Client: A tyrosine on one of the target's strands sits against both a helix and a strand of my 63-residue minibinder. The target is a DUF4286 family protein from a Chloroflexota bacterium.

Target sequence: MATKKGNGLLMVYSDVAAEDDEEYNRWYNEEHIPERLSIPGVLNAARYEAVQGGPRYLACYELESAETWYSAAWQKWLDEPTEWSKRMSPSVIGTAYIRNLYTRIYPDILSEEIRTIRNVTRSSCGPDVSTRRDRRKI

Starting binder: MKEWVLKLIEEINKLAEKLGLEFEVYLEEGQDGKDNKPPIALIFTDKEGEIVKVFYVSYDLLN

Computed backbone of the complex, before any changes:
Amino acid sequence: MATKKGNGLLMVYSDVAAEDDEEYNRWYNEEHIPERLSIPGVLNAARYEAVQGGPRYLACYELESAETWYSAAWQKWLDEPTEWSKRMSPSVIGTAYIRNLYTRIYPDILSEEIRTIRNVTRSSCGPDVSTRRDRRKI
Amino acid sequence: MKEWVLKLIEEINKLAEKLGLEFEVYLEEGQDGKDNKPPIALIFTDKEGEIVKVFYVSYDLLN
Repeated sequence: MATKKGNGLLMVYSDVAAEDDEEYNRWYNEEHIPERLSIPGVLNAARYEAVQGGPRYLACYELESAETWYSAAWQKWLDEPTEWSKRMSPSVIGTAYIRNLYTRIYPDILSEEIRTIRNVTRSSCGPDVSTRRDRRKI
Repeated sequence: MKEWVLKLIEEINKLAEKLGLEFEVYLEEGQDGKDNKPPIALIFTDKEGEIVKVFYVSYDLLN
């Protein structure tokens, strides 16, 4: 099986009031990230915390493509959230909430001509990289 | 896309490689920029796949 890397990325910035912070992170790490990873086409998820400034949190989802975000499976979670998600969603509890959906254009789209030239002189690709595990932070 | 932008991207990638980083460029889907973020993200990751830095640039850079 050839190694496949997706070309979609969803970046979600968020912040919450201090009194909500502990439960927000438990919800995000214990329920929400696993829930998102269960969606076909979500390849990886990781959360980051800002060193300075805000918004304090960033969740990054590597996707097969931007179409994953529009998929019926993703939409179903939005339409039928758990009771915990109804209280903790950043659209509800967040003091900041910014969502950006992206498609990679480099190295894929912009570099195909260059990579083709280089690949003429290369041996086969190395072994398949193991699936990255969710690198949630608490 | 202008030729100098492609060359700049390639030079940035060469620098990233020297620093032991992976470099990718992402274009925002279906957004008109109303969230005040530029539509292009430059993303640097380490060997473990962790994001080290993100830069946001305007779409005008690609024109």

Consultant: That is the target's Tyr106, and your first strand pairs with the stretch leading up to it. All structures and binding effects here are computed predictions, not measurements.

Client: What does mutating the binder's loop residue Glu50 to Lys do?

Consultant: It scores level with the start, which remains the running best. The hydrogen bond to target Tyr48 goes and the pose shifts, with lysine only grazing Tyr48 and Asp134. That bond appears dispensable.

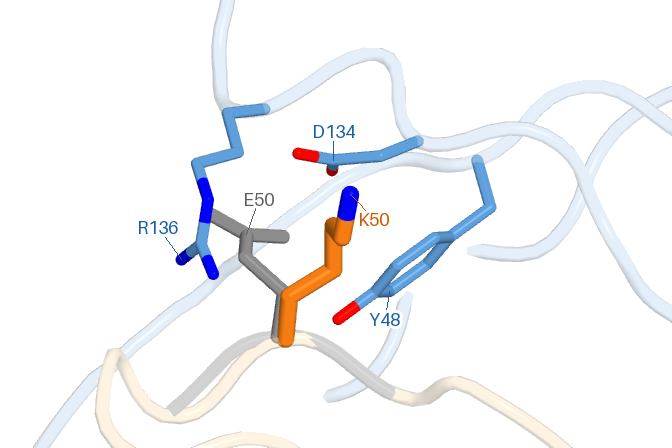
Glu50 to Lys near target Tyr48, Asp134 and Arg136, with the old side chain gray, the new orange and the target blue. Dashes in these pictures mark polar contacts in a single prediction; only those that persist from model to model count as bonds in the text.

Client: And Ile9 to Trp, in the helix?

Consultant: The score is essentially unchanged. The larger ring adds target Ile105 to its Tyr106 contact, but the pose moves and binder Asn13 loses its hydrogen bond to Tyr106, perhaps cancelling the gain.

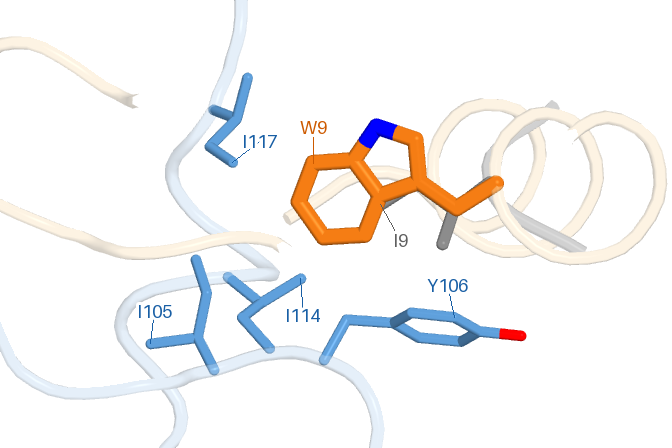
Ile9 to Trp beside target Ile105 and Tyr106.

Client: What about Tyr26 to Leu, Leu27 to Trp and Glu28 to Met, along the first strand?

Consultant: This variant scores below the running best. Position 27 keeps its contacts, but 26 stops touching target Thr103, and methionine cannot keep glutamate's hydrogen bond to target Asn100. The pose shifts too, and no single mutation can be blamed.

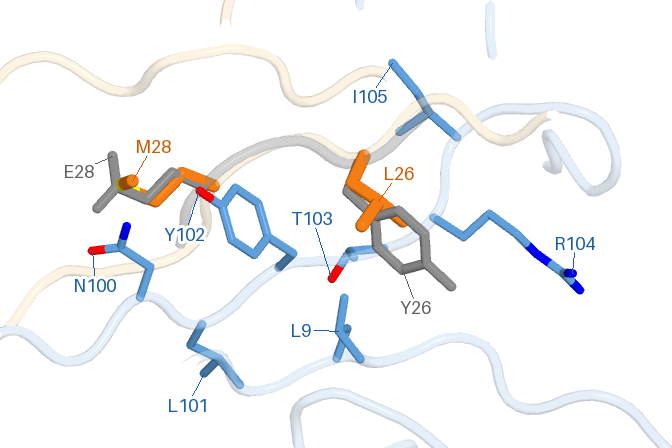
Tyr26 to Leu and Glu28 to Met near target Leu9, Asn100 and Tyr102.

Client: Tyr26 to Glu alone?

Consultant: It scores far below the running best, and no reliable pose emerges. Tyrosine lay across the target's Leu9, Tyr102, Thr103 and Arg104; a smaller, charged group probably covers that largely nonpolar patch poorly.

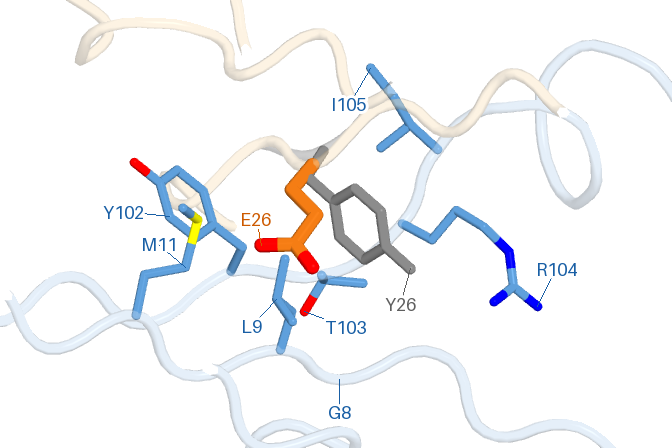
Tyr26 to Glu laid onto the earlier pose, near target Leu9, Tyr102 and Arg104.

Client: How does Glu50 to Asp fare?

Consultant: It is superior by the score and becomes the running best. In a shifted pose, the shorter acid trades the hydrogen bond to target Tyr48 for a salt bridge with Lys137. Binder Asp46, Val52 and Lys53 also engage target Arg133 and Asp134, so the benefit may come from securing the target's tail.

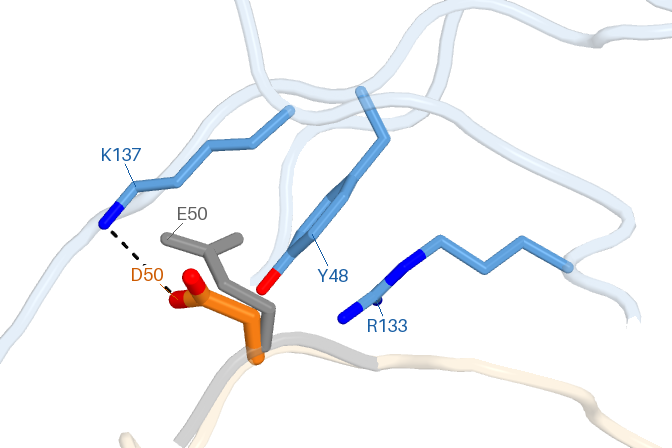
Glu50 to Asp with target Tyr48, Arg133 and Lys137.

Client: Glu24 to Pro, in the first strand?

Consultant: That scores below the running best. The salt bridge to target Lys5 and contact with Arg104 give way to contacts with the target's first two residues. Neighboring binder Val25 loses its backbone pairing with target Ile105, suggesting that proline distorts the strand.

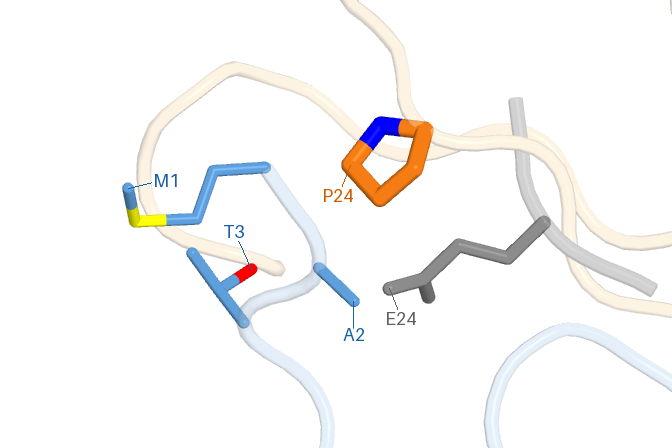
Glu24 to Pro near target Met1, Ala2 and Thr3.

Client: Ile9 to Phe?

Consultant: The variant scores above the running best and replaces it, keeping Asp50. Position 9 still meets target Tyr106, and binder Leu6 now joins it. Phenylalanine may complete a snug hydrophobic cluster without the displacement seen with tryptophan.

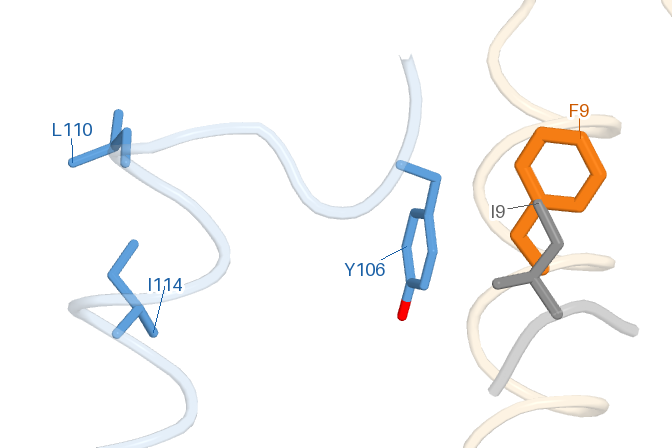
Ile9 to Phe beside target Tyr106, Leu110 and Ile114.

Client: Val25 to Leu, in the paired strand?

Consultant: It is inferior by the score. Backbone bonds and packing with target Ile105 and Tyr106 persist, so the contacts don't explain it. Valine's branching near the backbone generally suits strands, which may matter here.

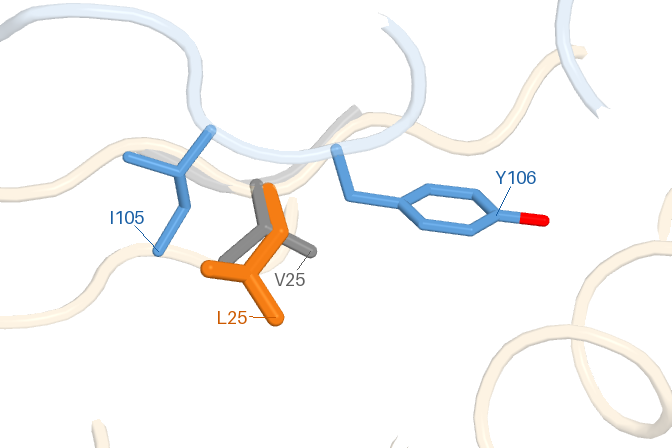
Val25 to Leu against target Ile105 and Tyr106.

Client: Glu22 to Ser, near that strand's beginning?

Consultant: This scores below the running best. Glutamate only brushed target Arg122, while serine rests on Thr3. The pose shifts and binder Glu24 loses its salt bridge to target Lys5, so the cost may be indirect.

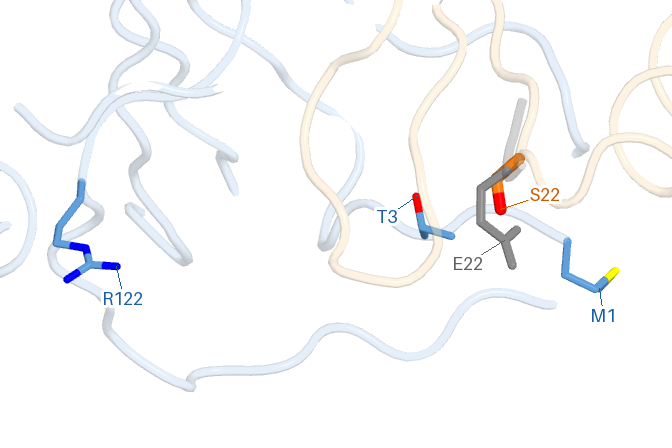
Glu22 to Ser near target Thr3 and Arg122.

Client: What if Lys53, in the third strand, goes to Glu?

Consultant: The result is inferior by the score. Reversing the charge removes a salt bridge to target Asp134, leaving only faint contact with Arg132. Binder Val52 also loses its backbone bond to Asp134, consistent with like charges pushing the tail away.

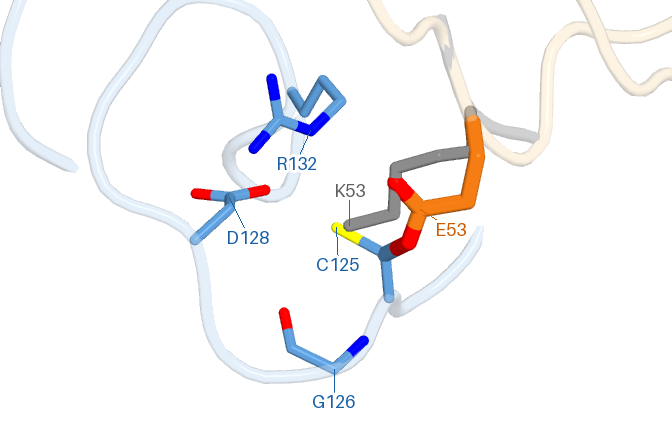
Lys53 to Glu near target Asp128 and Arg132.

Client: Tyr26 to Arg?

Consultant: It scores below the running best. Arginine keeps the target's Leu9, Tyr102 and Arg104, adding a salt bridge to Glu62 and hydrogen bonds to the Gly6 and Gly8 backbone, but loses Thr103. Those polar links apparently cannot replace a flat aromatic ring.

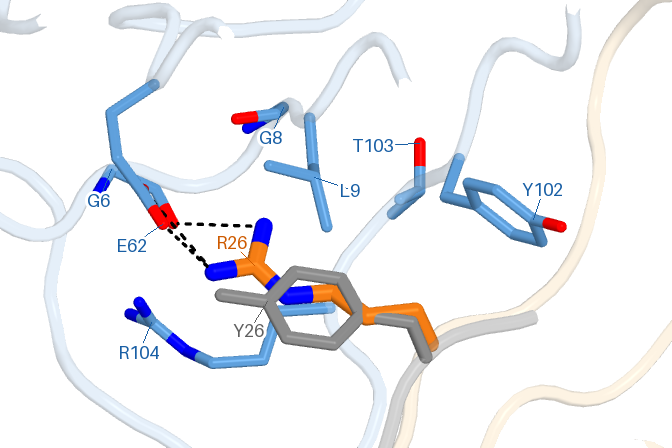
Tyr26 to Arg among target Gly6, Gly8, Leu9 and Glu62.

Client: Lys18 to Gln, Gly20 to Thr and Val25 to Phe together?

Consultant: They score far below the running best. Helix position 18 and loop position 20 have no stable target contact before or after. Phe25 keeps valine's partners, but the pose shifts and binder Leu6 leaves target Tyr106. Crowding is plausible, though losing a flexible loop glycine could also hurt.

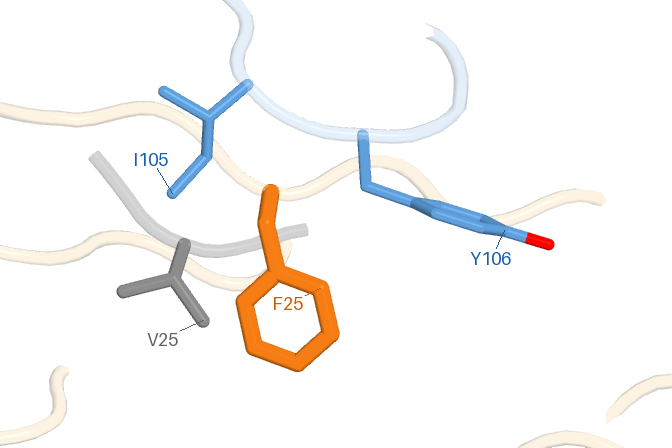
Val25 to Phe beside target Ile105 and Tyr106.

Client: Glu29 to Lys, further along the first strand?

Consultant: By the score, it is inferior. Lysine keeps the backbone pairing with target Leu101 and reaches Glu113 for a salt bridge, but gives up the hydrogen bond to Thr103. With the pose also shifting, this seems a poor exchange.

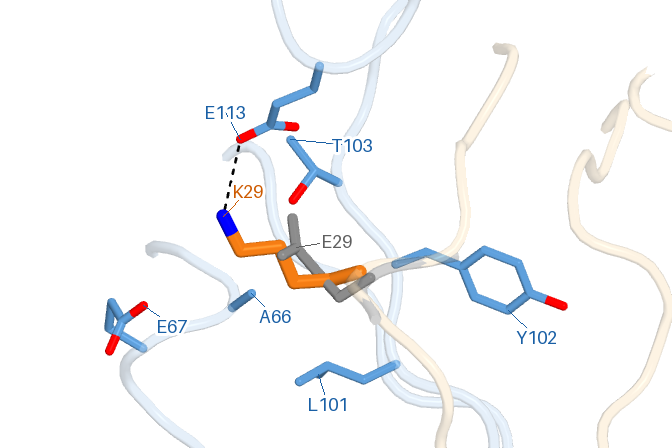
Glu29 to Lys near target Leu101, Thr103 and Glu113.

Client: Phe9 to Met, Val25 to Phe and Val52 to Gln?

Consultant: The combination scores far below the running best. Positions 9 and 25 still touch target Tyr106, but in a shifted pose, third-strand Gln52 loses valine's packing on target Arg133 and backbone bond to Asp134. Phe25 features in two large drops, making it suspect, though it is not isolated in either.

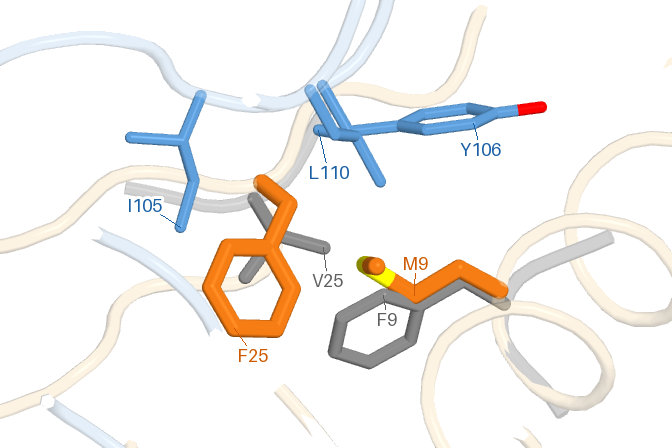
Val25 to Phe and Phe9 to Met near target Ile105, Tyr106 and Leu110.

Client: Glu22 to Met, Glu29 to Tyr and Lys34 to Arg?

Consultant: These score about even with the running best, which stays. Met22 and loop residue Arg34 have no lasting target contact. Tyr29 spreads onto target Glu67 and Tyr70 and hydrogen-bonds to Glu67 instead of Thr103, while binder Glu28 loses target Asn100 and Tyr102. Gains and losses may balance.

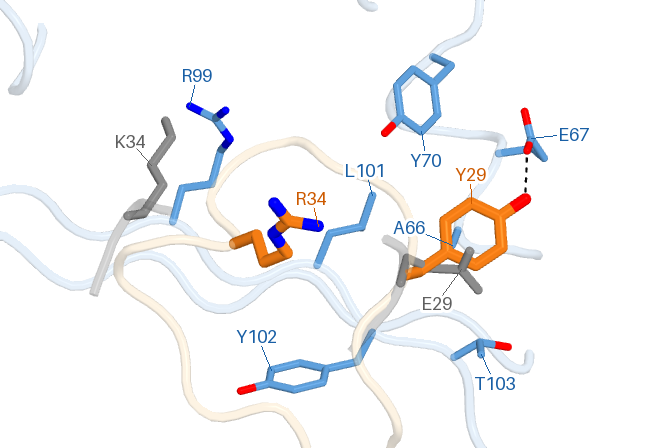
Glu29 to Tyr and Lys34 to Arg near target Glu67, Tyr70 and Arg99.

Client: Glu24 to Asp, Gly30 to Asp and Lys37 to Pro?

Consultant: This variant scores above the running best, and all three mutations carry forward. Asp24 preserves the salt bridge to target Lys5, and Pro37, in a loop, only skims the target, as lysine did. Where glycine had no steady partner, Asp30 forms a salt bridge with target Arg99 and pairs with the Leu101 backbone. Binder Asp32 also reaches target Tyr97. A longer paired strand is a plausible cause, but the credit belongs to the set.

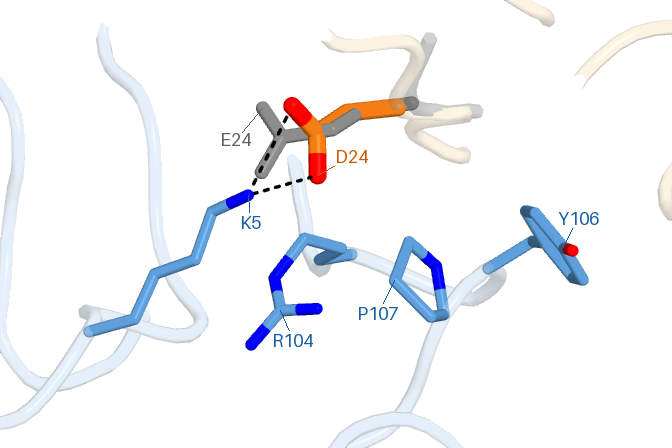
Glu24 to Asp with target Lys5 and Arg104.

Client: Glu17 to Ser, in the helix?

Consultant: The score hardly moves, so Glu17 stays. It only grazed target Ser124, and serine has no regular partner, so little seems at stake.

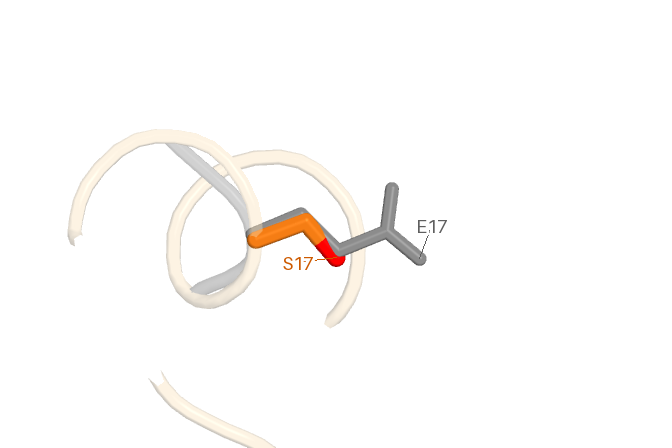
Glu17 to Ser, with no target residue close enough to draw.

Client: Glu29 to His, Asp46 to Gln and Tyr56 to Val?

Consultant: The variant is far inferior by the score. His29 gains some packing but loses the hydrogen bond to target Thr103. Loop residue Gln46 loses the salt bridge to target Arg133, and third-strand Val56 swaps a hydrogen bond with target Tyr13 for contact with Met11. The pose shifts, and any of these losses could contribute.

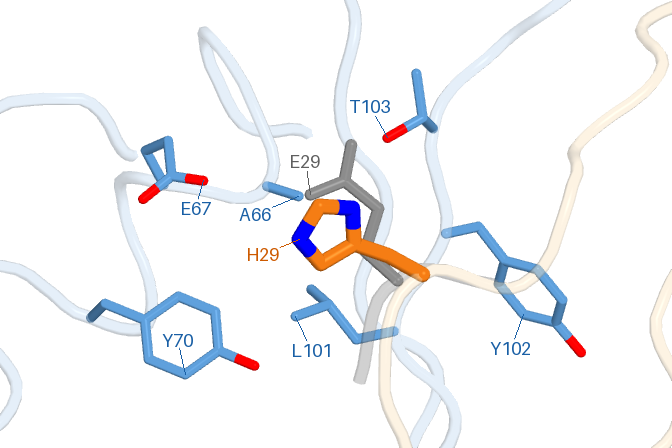
Glu29 to His near target Ala66, Leu101 and Thr103.

Client: Which design comes out best overall?

Consultant: The one carrying Ile9 to Phe, Glu24 to Asp, Gly30 to Asp, Lys37 to Pro and Glu50 to Asp. It scores far above the start, with a confidently predicted interface.

Final binder: MKEWVLKLFEEINKLAEKLGLEFDVYLEEDQDGKDNPPPIALIFTDKEGDIVKVFYVSYDLLN

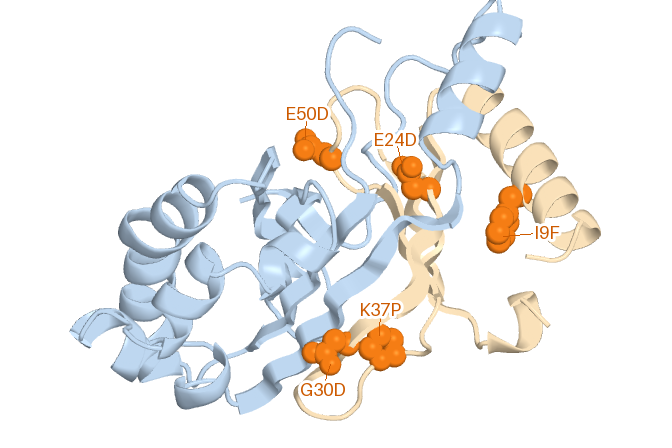
The final complex, target pale blue and binder pale orange, with changed side chains as orange spheres.

Client: So what does this target want from a binder?

Consultant: The predictions favor a long strand paired with the target from Tyr97 to Tyr106. On the binder, they favor phenylalanine at 9 and compact valine at 25 against target Tyr106, and tyrosine at 26 over target Leu9 and Tyr102. Acids at 24, 30, 46 and 50 match the target's Lys5, Arg99, Arg133 and Lys137, while lysine at 53 matches its Asp134. Hydrogen bonds from binder positions 28, 29 and 56 look worth keeping, though the evidence comes mostly from combined mutations. The predictions disfavor proline at 24, larger side chains at 25, charge at 26, lysine at 29 and an acid at 53.